# Antibody substitutions at the surface of an Azospirillum PqqD family protein

The target is a PqqD family protein from Azospirillum, and the sequence used may represent one domain of it. The site combines helical surfaces, an adjoining strand and a loop near the N-terminus, with hydrophobic patches lying among acidic side chains.

Target sequence: MVEDRMETLTPLPHSTLLIRSDDILAAELDGETVLLKIERGAYFGLDDIGGEVWRLLETPLAAGDLYGALSGRYDADAATIESDLAPVLVEMMGEGLIRVAA

Starting antibody Fv: VH: QVQLVQSGAEVKKPGASVKVSCKASGYTFDFYSINWVRQATGQGLEWMGGMSRSSGGAGYAQKFQGRVTMTTNTAISTAYMELSSLRSEDTAVYYCVRQLGFVKSPDSGYYFDPWGQGTLVTVSS VL: QSVLTQPPSASGTPGQRVTISCSGSSSNIGGSGVSWYQQLPGTAPKLLIYSNNRRPSGVPDRFSGSKSGTSASLAIGGLQSEDEADYYCAADDISLNEPAVFGGGTRLTVL

In silico complex, binder last:
Amino acid sequence: MVEDRMETLTPLPHSTLLIRSDDILAAELDGETVLLKIERGAYFGLDDIGGEVWRLLETPLAAGDLYGALSGRYDADAATIESDLAPVLVEMMGEGLIRVAA
Amino acid sequence: QVQLVQSGAEVKKPGASVKVSCKASGYTFDFYSINWVRQATGQGLEWMGGMSRSSGGAGYAQKFQGRVTMTTNTAISTAYMELSSLRSEDTAVYYCVRQLGFVKSPDSGYYFDPWGQGTLVTVSS
Amino acid sequence: QSVLTQPPSASGTPGQRVTISCSGSSSNIGGSGVSWYQQLPGTAPKLLIYSNNRRPSGVPDRFSGSKSGTSASLAIGGLQSEDEADYYCAADDISLNEPAVFGGGTRLTVL
């Protein structure tokens, strides 16, 4: 969870294992990914990159492997992907959609 | 550093068209969409359009439907906005903006960062 | 007319705290995070606050945002002369299907 402080973009260590949070229903509606957190009854919309991250995390992935998968999709090296993806991961973690695995 | 650099000022006659370019640097262009916002002299900000998340095509504010076309050239990290059938009330500064905000909820939403420097379009007879 | 309502002007003296309100509806502020933009004279707007109360890197902590129901507020503490600018709120609007509807702007004068 991101605390309510000065917002900074801190890259995750590459070995950090990321997983989808529990008790989330997902649907594709007109090409968009829509998520429902069951315990809160809260809906979330994901843009194209967020939908892609969500789908890649169908199984747990280390952050470095996530960057590598996206680097292969885009004409960008993994360091550039890490930098561009950081705000996406912070938002998804802050809303409790994904988390670091124990 | 993320930057959006726009084409220079334009002077047009009523009925003409204008095409403004916006070159992005410092990030992976396809990760985030470019939107366009305009500001008439002494007036507020008005969203014109941007890339639709679901279709991959542009979505436009109702006021501009039929007169505006927004396109991109990914190979050169450049977005374009073309406004046709210009009128004097189209005199404004036109901004390109990068849309951020990835999760929509009451606690999060879309926002624009950075903004281009703006392109003044003057429509006069 | 702007979809979100802001007072057209505000003022304060150096060192004081000023607040700027932004009123909307359930289709915008009520359902999505609010952003705020500062526009210094002759310049492009600059992001000041996003997701109701979050600051991007480089924005001083004397700027803060809040939201209650369908209204949002920007607070500027320790007012400085360089804060003299126009301030705009924005939010997504589901009824219009637009990612940003803007307030009409508030001209802040530092006396």

Every structure and binding outcome described here is computed, and none is measured. Numbering is sequential along each chain. Antibody residues are marked heavy or light, and all others belong to the target. Each variant is built on and compared with the parent, the best design up to that point.

In the starting model, CDR-H1 lies against target I49, Y74 and D84. CDR-H3 runs beside the strand containing target F44 and G45 and meets the helix carrying E91 and E95, while CDR-L2 reaches target E7.

## CDR-H1, the CDR-H3 tip and the light chain

Heavy F31L replaces a ring that packs against target I49, Y74, I81, D84 and L85. The variant ranks about level with the parent, which is retained. Leucine keeps I49, Y74 and D84, and the salt bridge from light R54 to target E7 disappears. A smaller hydrophobic side chain apparently suffices here.

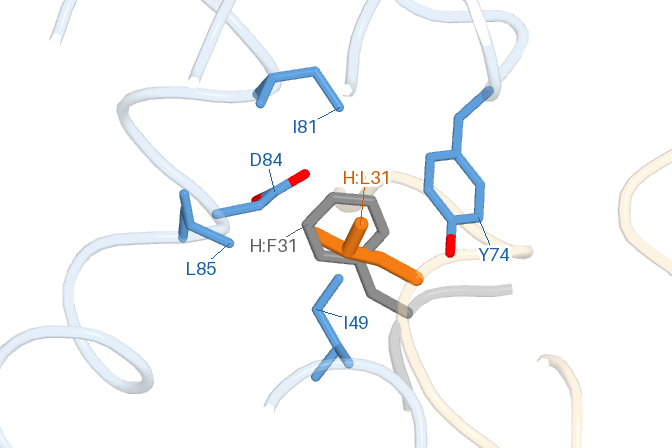
Heavy F31L beside target I49, Y74, I81, D84 and L85, with the old side chain gray, the new one orange and target residues blue. Here and below, any dashes link polar atoms that lie close in one sampled model; the text goes by what most predictions agree on, which may be fewer bonds.

Heavy T28N and F102M are introduced together. The threonine touches target Y74 and hydrogen bonds to D84, while the phenylalanine rests on target D47, I49 and V88 and bonds to E91 through its backbone. The pair ranks far worse and is discarded. No reliable pose emerges; two contact points may be disturbed at once, but their effects cannot be separated.

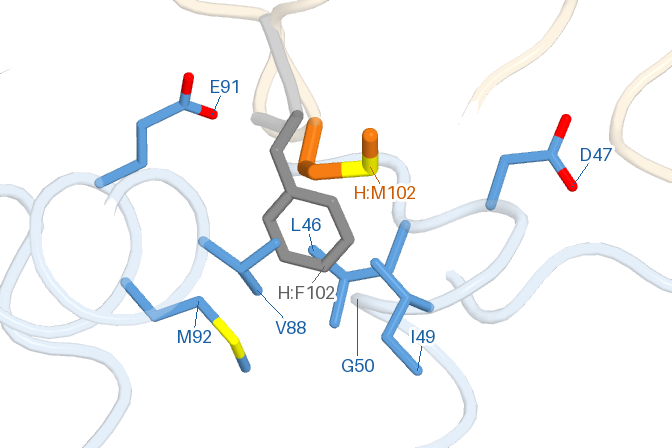
Heavy F102M with target D47, I49, V88 and E91.

Light A100N alters a CDR-L3 residue with no persistent target contact. The modelled interaction is essentially unchanged, so the parent stays. Asparagine also finds no partner, and the light R54 bridge to target E7 again drops out without evident cost.

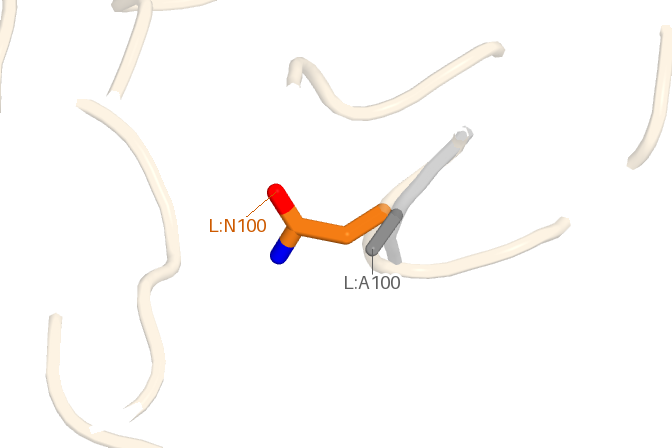
Light A100N, with the parent laid onto the new pose and no target residue near enough to draw.

Heavy Y27V and T28P change a tyrosine that grazes target D84 and the threonine that hydrogen bonds to it. This variant ranks worse, lacks a dependable pose and is dropped. Proline has neither a hydroxyl nor a backbone NH to offer the aspartate, which could explain the decline, although removing the tyrosine may also matter.

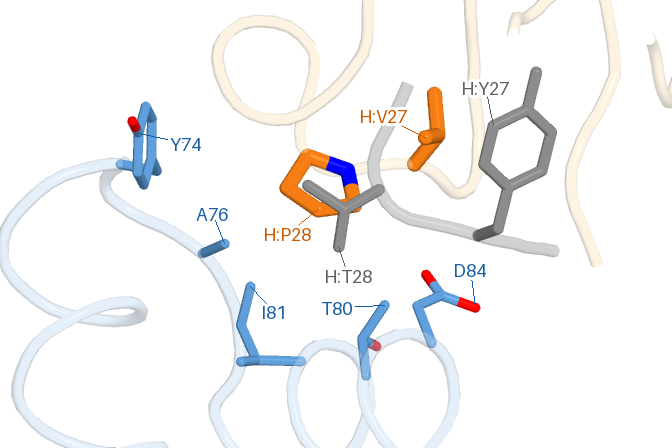
Heavy Y27V and T28P near target Y74, T80, I81 and D84.

Light R55N replaces an arginine that only brushes target M6 and E7. The ranking holds steady, and the substitution is not adopted. Asparagine makes no lasting contact, while light R54 loses target E7 and sits near the like-charged R5. These peripheral contacts seem to count for little.

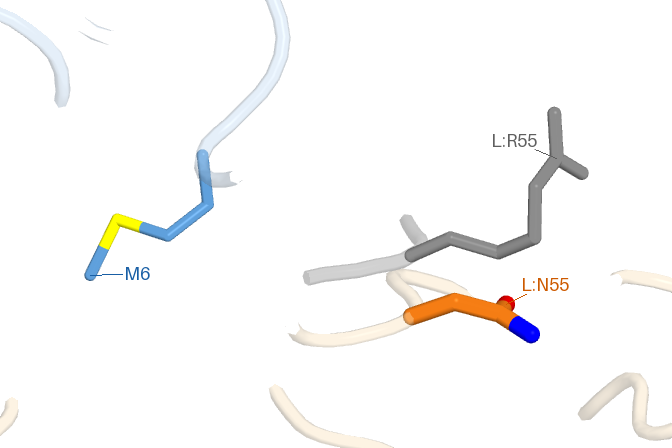
Light R55N near target M6.

Heavy F102Y adds a hydroxyl to the ring lying on target D47, I49 and V88. The modelled interaction gets weaker, and phenylalanine stays. Tyrosine leaves I49, packs on target D47, P87, V88 and E91, and gains a backbone hydrogen bond with D47. The enlarged ring may fit poorly, though the contacts alone do not account for the loss.

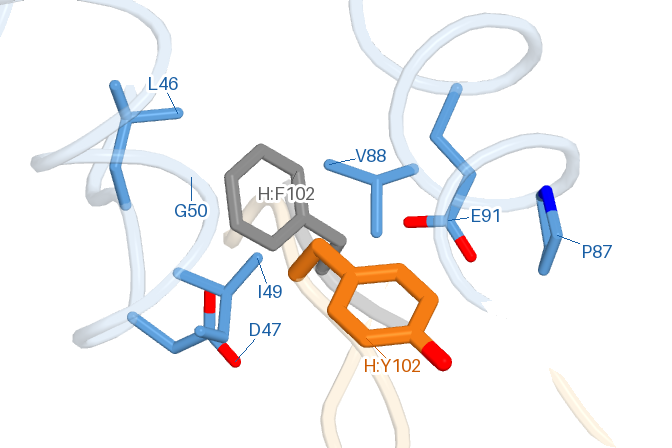
Heavy F102Y among target D47, I49, P87, V88 and E91.

## CDR-H3 at the acidic helix, and CDR-H2

Heavy S108R replaces a serine that hydrogen bonds to target E95. The modelled interaction becomes much stronger, and this variant is the new parent. Arginine forms salt bridges with target E7 and E95 and packs along E91 and E95, while heavy V103 and S105 lose their E95 contacts. A long, positive side chain probably suits this cluster of glutamates because it can span two of them, and it may offset the nearby charge of heavy D107.

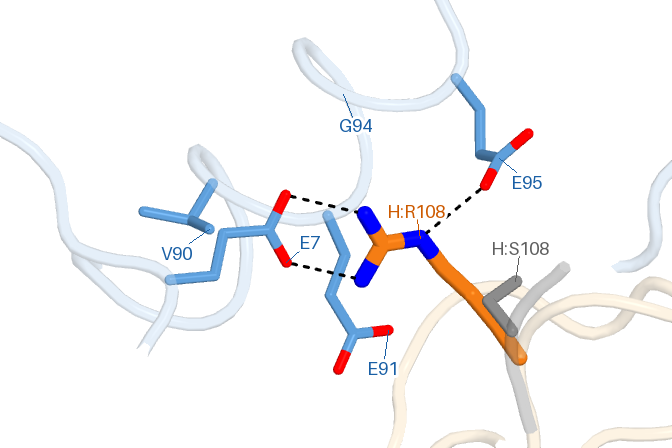
Heavy S108R with target E7, E91 and E95.

Heavy S52G removes a CDR-H2 side chain that is in marginal contact with target D48. The variant ranks better and is carried forward. Glycine remains just as marginal. Elsewhere, heavy T28 loses its backbone bond to target D84, and light R55 is no longer close to the like-charged target R5. These shifts do not clearly explain the gain; extra room or loop flexibility is one possibility.

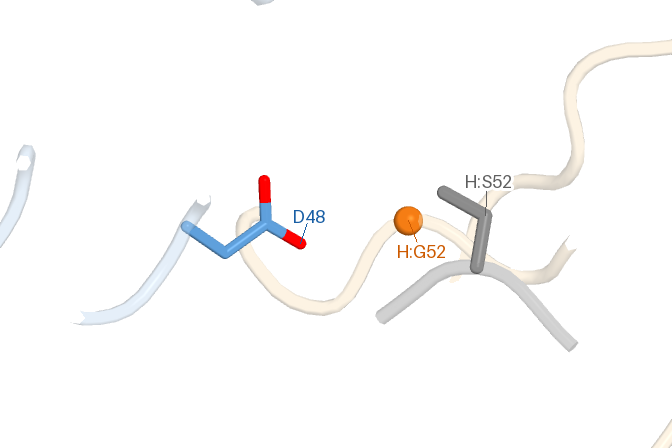
Heavy S52G beside target D48.

## The centre of the site

Heavy F31I and F102S exchange two aromatic rings together. In this parent, the first packs on target I49, D84, L85 and V88, and the second on D47, P87, V88 and E91. The modelled interaction gets stronger, and both substitutions enter the parent.

Isoleucine contacts target I49 and Y74. Serine keeps V88 and the backbone bonds to D47 and E91, and adds a further hydrogen bond to D47. Heavy Y32 now packs on target V88 and heavy T28 regains its backbone bond to D84, although heavy V103 loses target L46. Smaller side chains may let the loops settle more comfortably, but neither substitution can be credited alone.

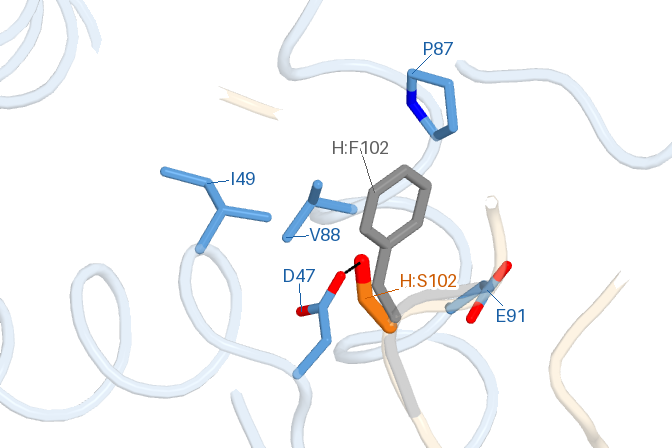
Heavy F102S with target D47, I49, V88 and E91.

Heavy G101E adds a side chain where glycine lightly touches target D47 and E91. It ranks far worse and is rejected. The complex has no well-defined pose, plausibly because glutamate brings bulk and negative charge between two acidic residues.

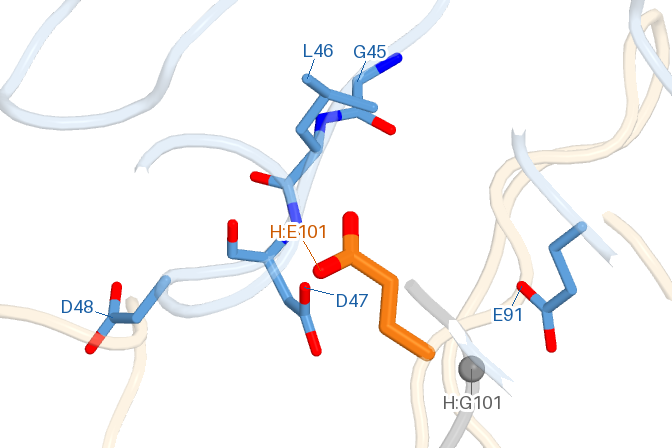
Heavy G101E laid onto the parent's pose, near target G45, L46, D47 and E91.

## The CDR-H2 and CDR-L2 margins

Heavy S54R replaces a serine resting on target G31. The ranking barely moves, and serine is kept. Arginine packs on target E32 and forms a salt bridge with it. An ion pair at the rim may be too exposed to water to add much.

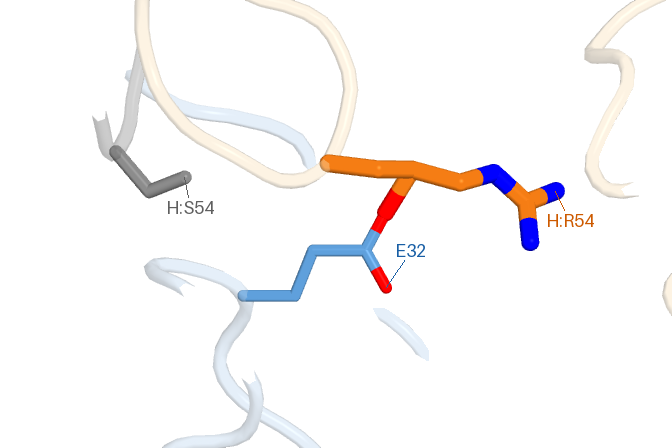
Heavy S54R near target E32, with the parent laid onto the new pose.

Light R54Y and S57T alter the arginine paired with target E7 and the serine lying on target M6. Predicted binding is much the same, leaving the parent in place. Tyrosine packs on target R5 and E7, while threonine scarcely reaches M6. This edge again appears tolerant of losing its salt bridge.

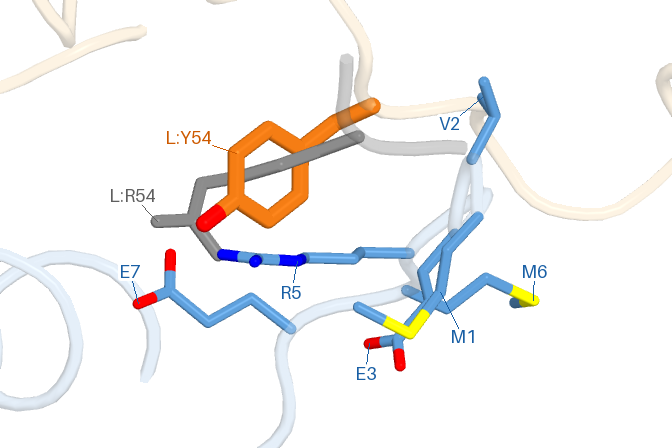
Light R54Y beside target R5, M6 and E7.

## The CDR-H3 flanks and the start of CDR-H1

Heavy R108G removes the side chain that bridges target E7 and E95 and packs on E91. The modelled interaction weakens, so arginine remains. Glycine hardly contacts E95, and light R54 also loses target E7. Heavy S105 recovers its bond to target E95 and heavy I31 gains packing on D84, evidently without compensating. Together with the serine comparison, this points to a real role for the arginine side chain in the model.

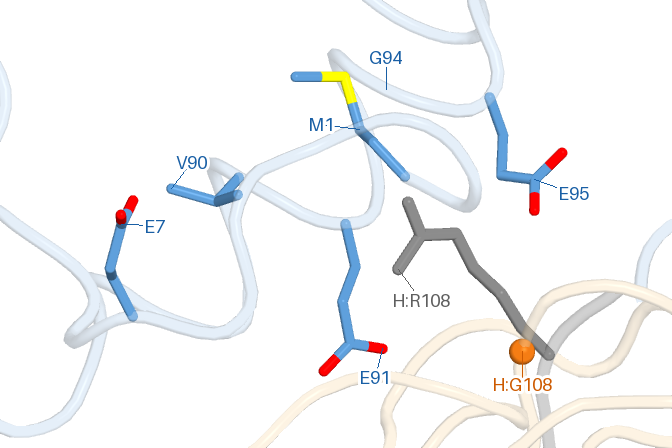
Heavy R108G with target E7, E91 and E95.

Heavy Y27D replaces the tyrosine at the fringe of target D84. The variant ranks far worse and is set aside. The antibody adopts a different pose, in which the aspartate has no stable target contact. The tyrosine may support the shape of CDR-H1, or a negative charge may be unwelcome near D84.

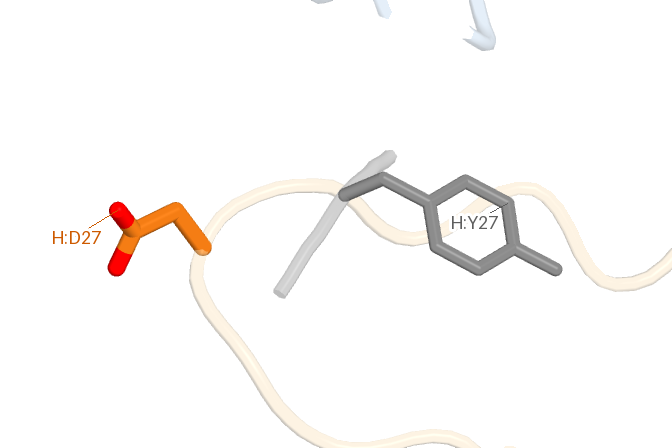
Heavy Y27D, with the parent laid onto the new pose and no target residue within drawing range.

Heavy Y27W and G101D modify two residues with only slight contacts, to target D84 and to target D47 and E91, respectively. The combination ranks much worse, yields no trustworthy pose and is not kept. Aspartate could cause the repulsion proposed for heavy G101E, but the contribution of tryptophan is unresolved.

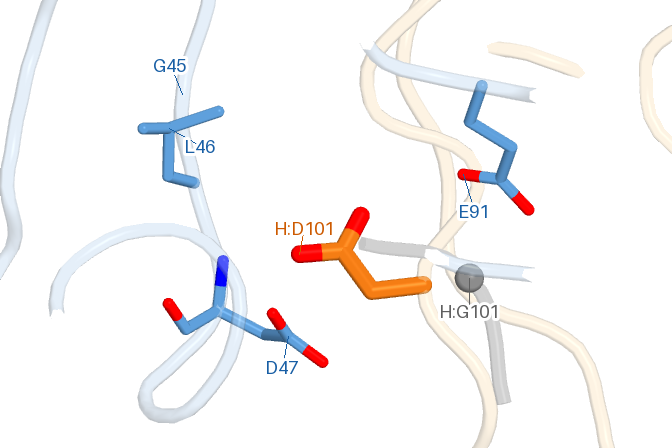
Heavy G101D laid onto the parent's pose, near target G45, L46, D47 and E91.

Heavy Y27K and R108E change the tyrosine near target D84 and the arginine paired with target E7 and E95. Predicted binding falls sharply, and the parent stands. No pose is established with confidence. Charge reversal among the target's glutamates is a likely cause, though loss of the tyrosine may contribute.

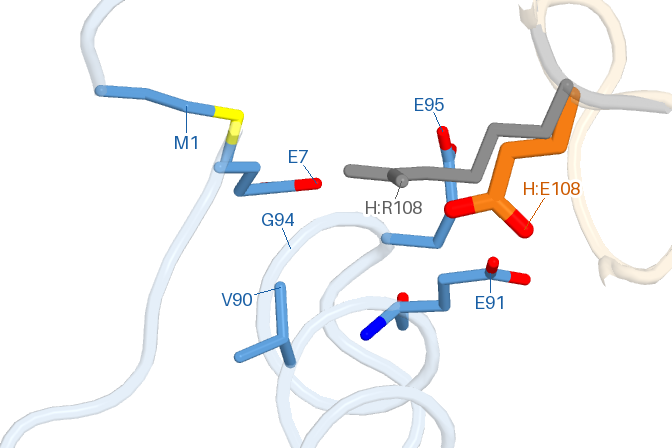
Heavy R108E laid onto the parent's pose, near target E7, E91 and E95.

Heavy S105Y enlarges a residue that packs on target F44. It ranks far below the parent and is discarded. The placement of the antibody becomes uncertain, suggesting that a ring does not fit where CDR-H3 already lies close against the strand.

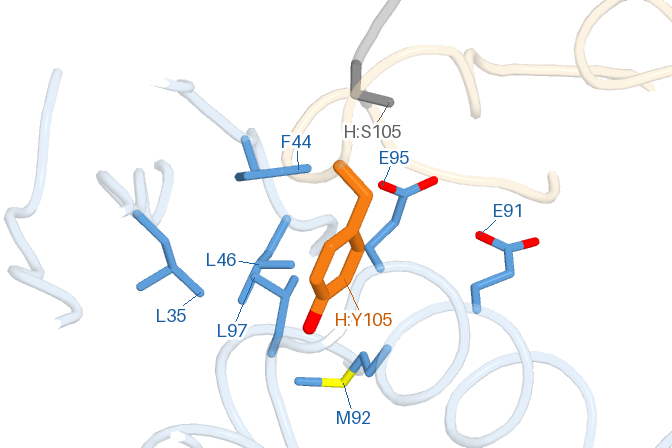
Heavy S105Y laid onto the parent's pose, near target L35, F44, M92 and E95.

## The resulting interface

The best design carries heavy F31I, S52G, F102S and S108R, with the light chain unchanged. It ranks far better than the starting antibody, and its interface is predicted with confidence.

Final antibody Fv: VH: QVQLVQSGAEVKKPGASVKVSCKASGYTFDIYSINWVRQATGQGLEWMGGMGRSSGGAGYAQKFQGRVTMTTNTAISTAYMELSSLRSEDTAVYYCVRQLGSVKSPDRGYYFDPWGQGTLVTVSS VL: QSVLTQPPSASGTPGQRVTISCSGSSSNIGGSGVSWYQQLPGTAPKLLIYSNNRRPSGVPDRFSGSKSGTSASLAIGGLQSEDEADYYCAADDISLNEPAVFGGGTRLTVL

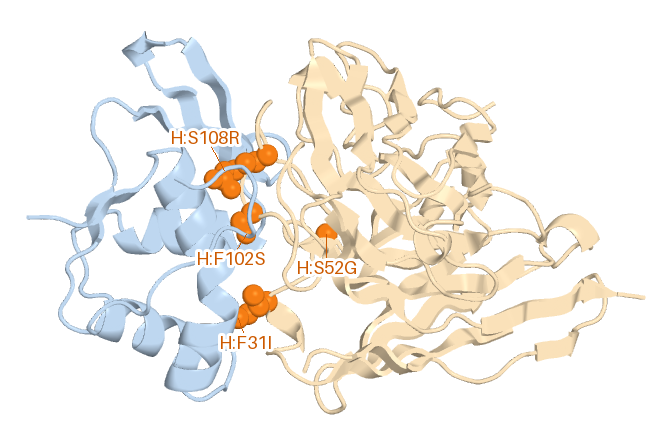
The whole final complex, with the target pale blue, the antibody pale orange and side chains that differ from the start shown as orange spheres.

The predictions favor a CDR-H3 whose backbone hydrogen bonds to target G45, D47 and E91, with a long, positive side chain at heavy 108 reaching target E7 and E95. Heavy V103, which is never varied, supplies hydrophobic packing on target F44, M92 and L97. Small residues suit heavy 52, 101 and 105. Serine at heavy 102 is favored in combination with isoleucine at heavy 31, which covers target I49 and Y74. The rest of CDR-H1 is best left with heavy Y27 in place and heavy T28 and Y32 hydrogen bonding to target D84.

The models argue against acidic residues at heavy 27 and 101, loss of the arginine at heavy 108, and tyrosine at heavy 102 or 105. Salt bridges at the rim, from heavy 54 or light 54, make little predicted difference.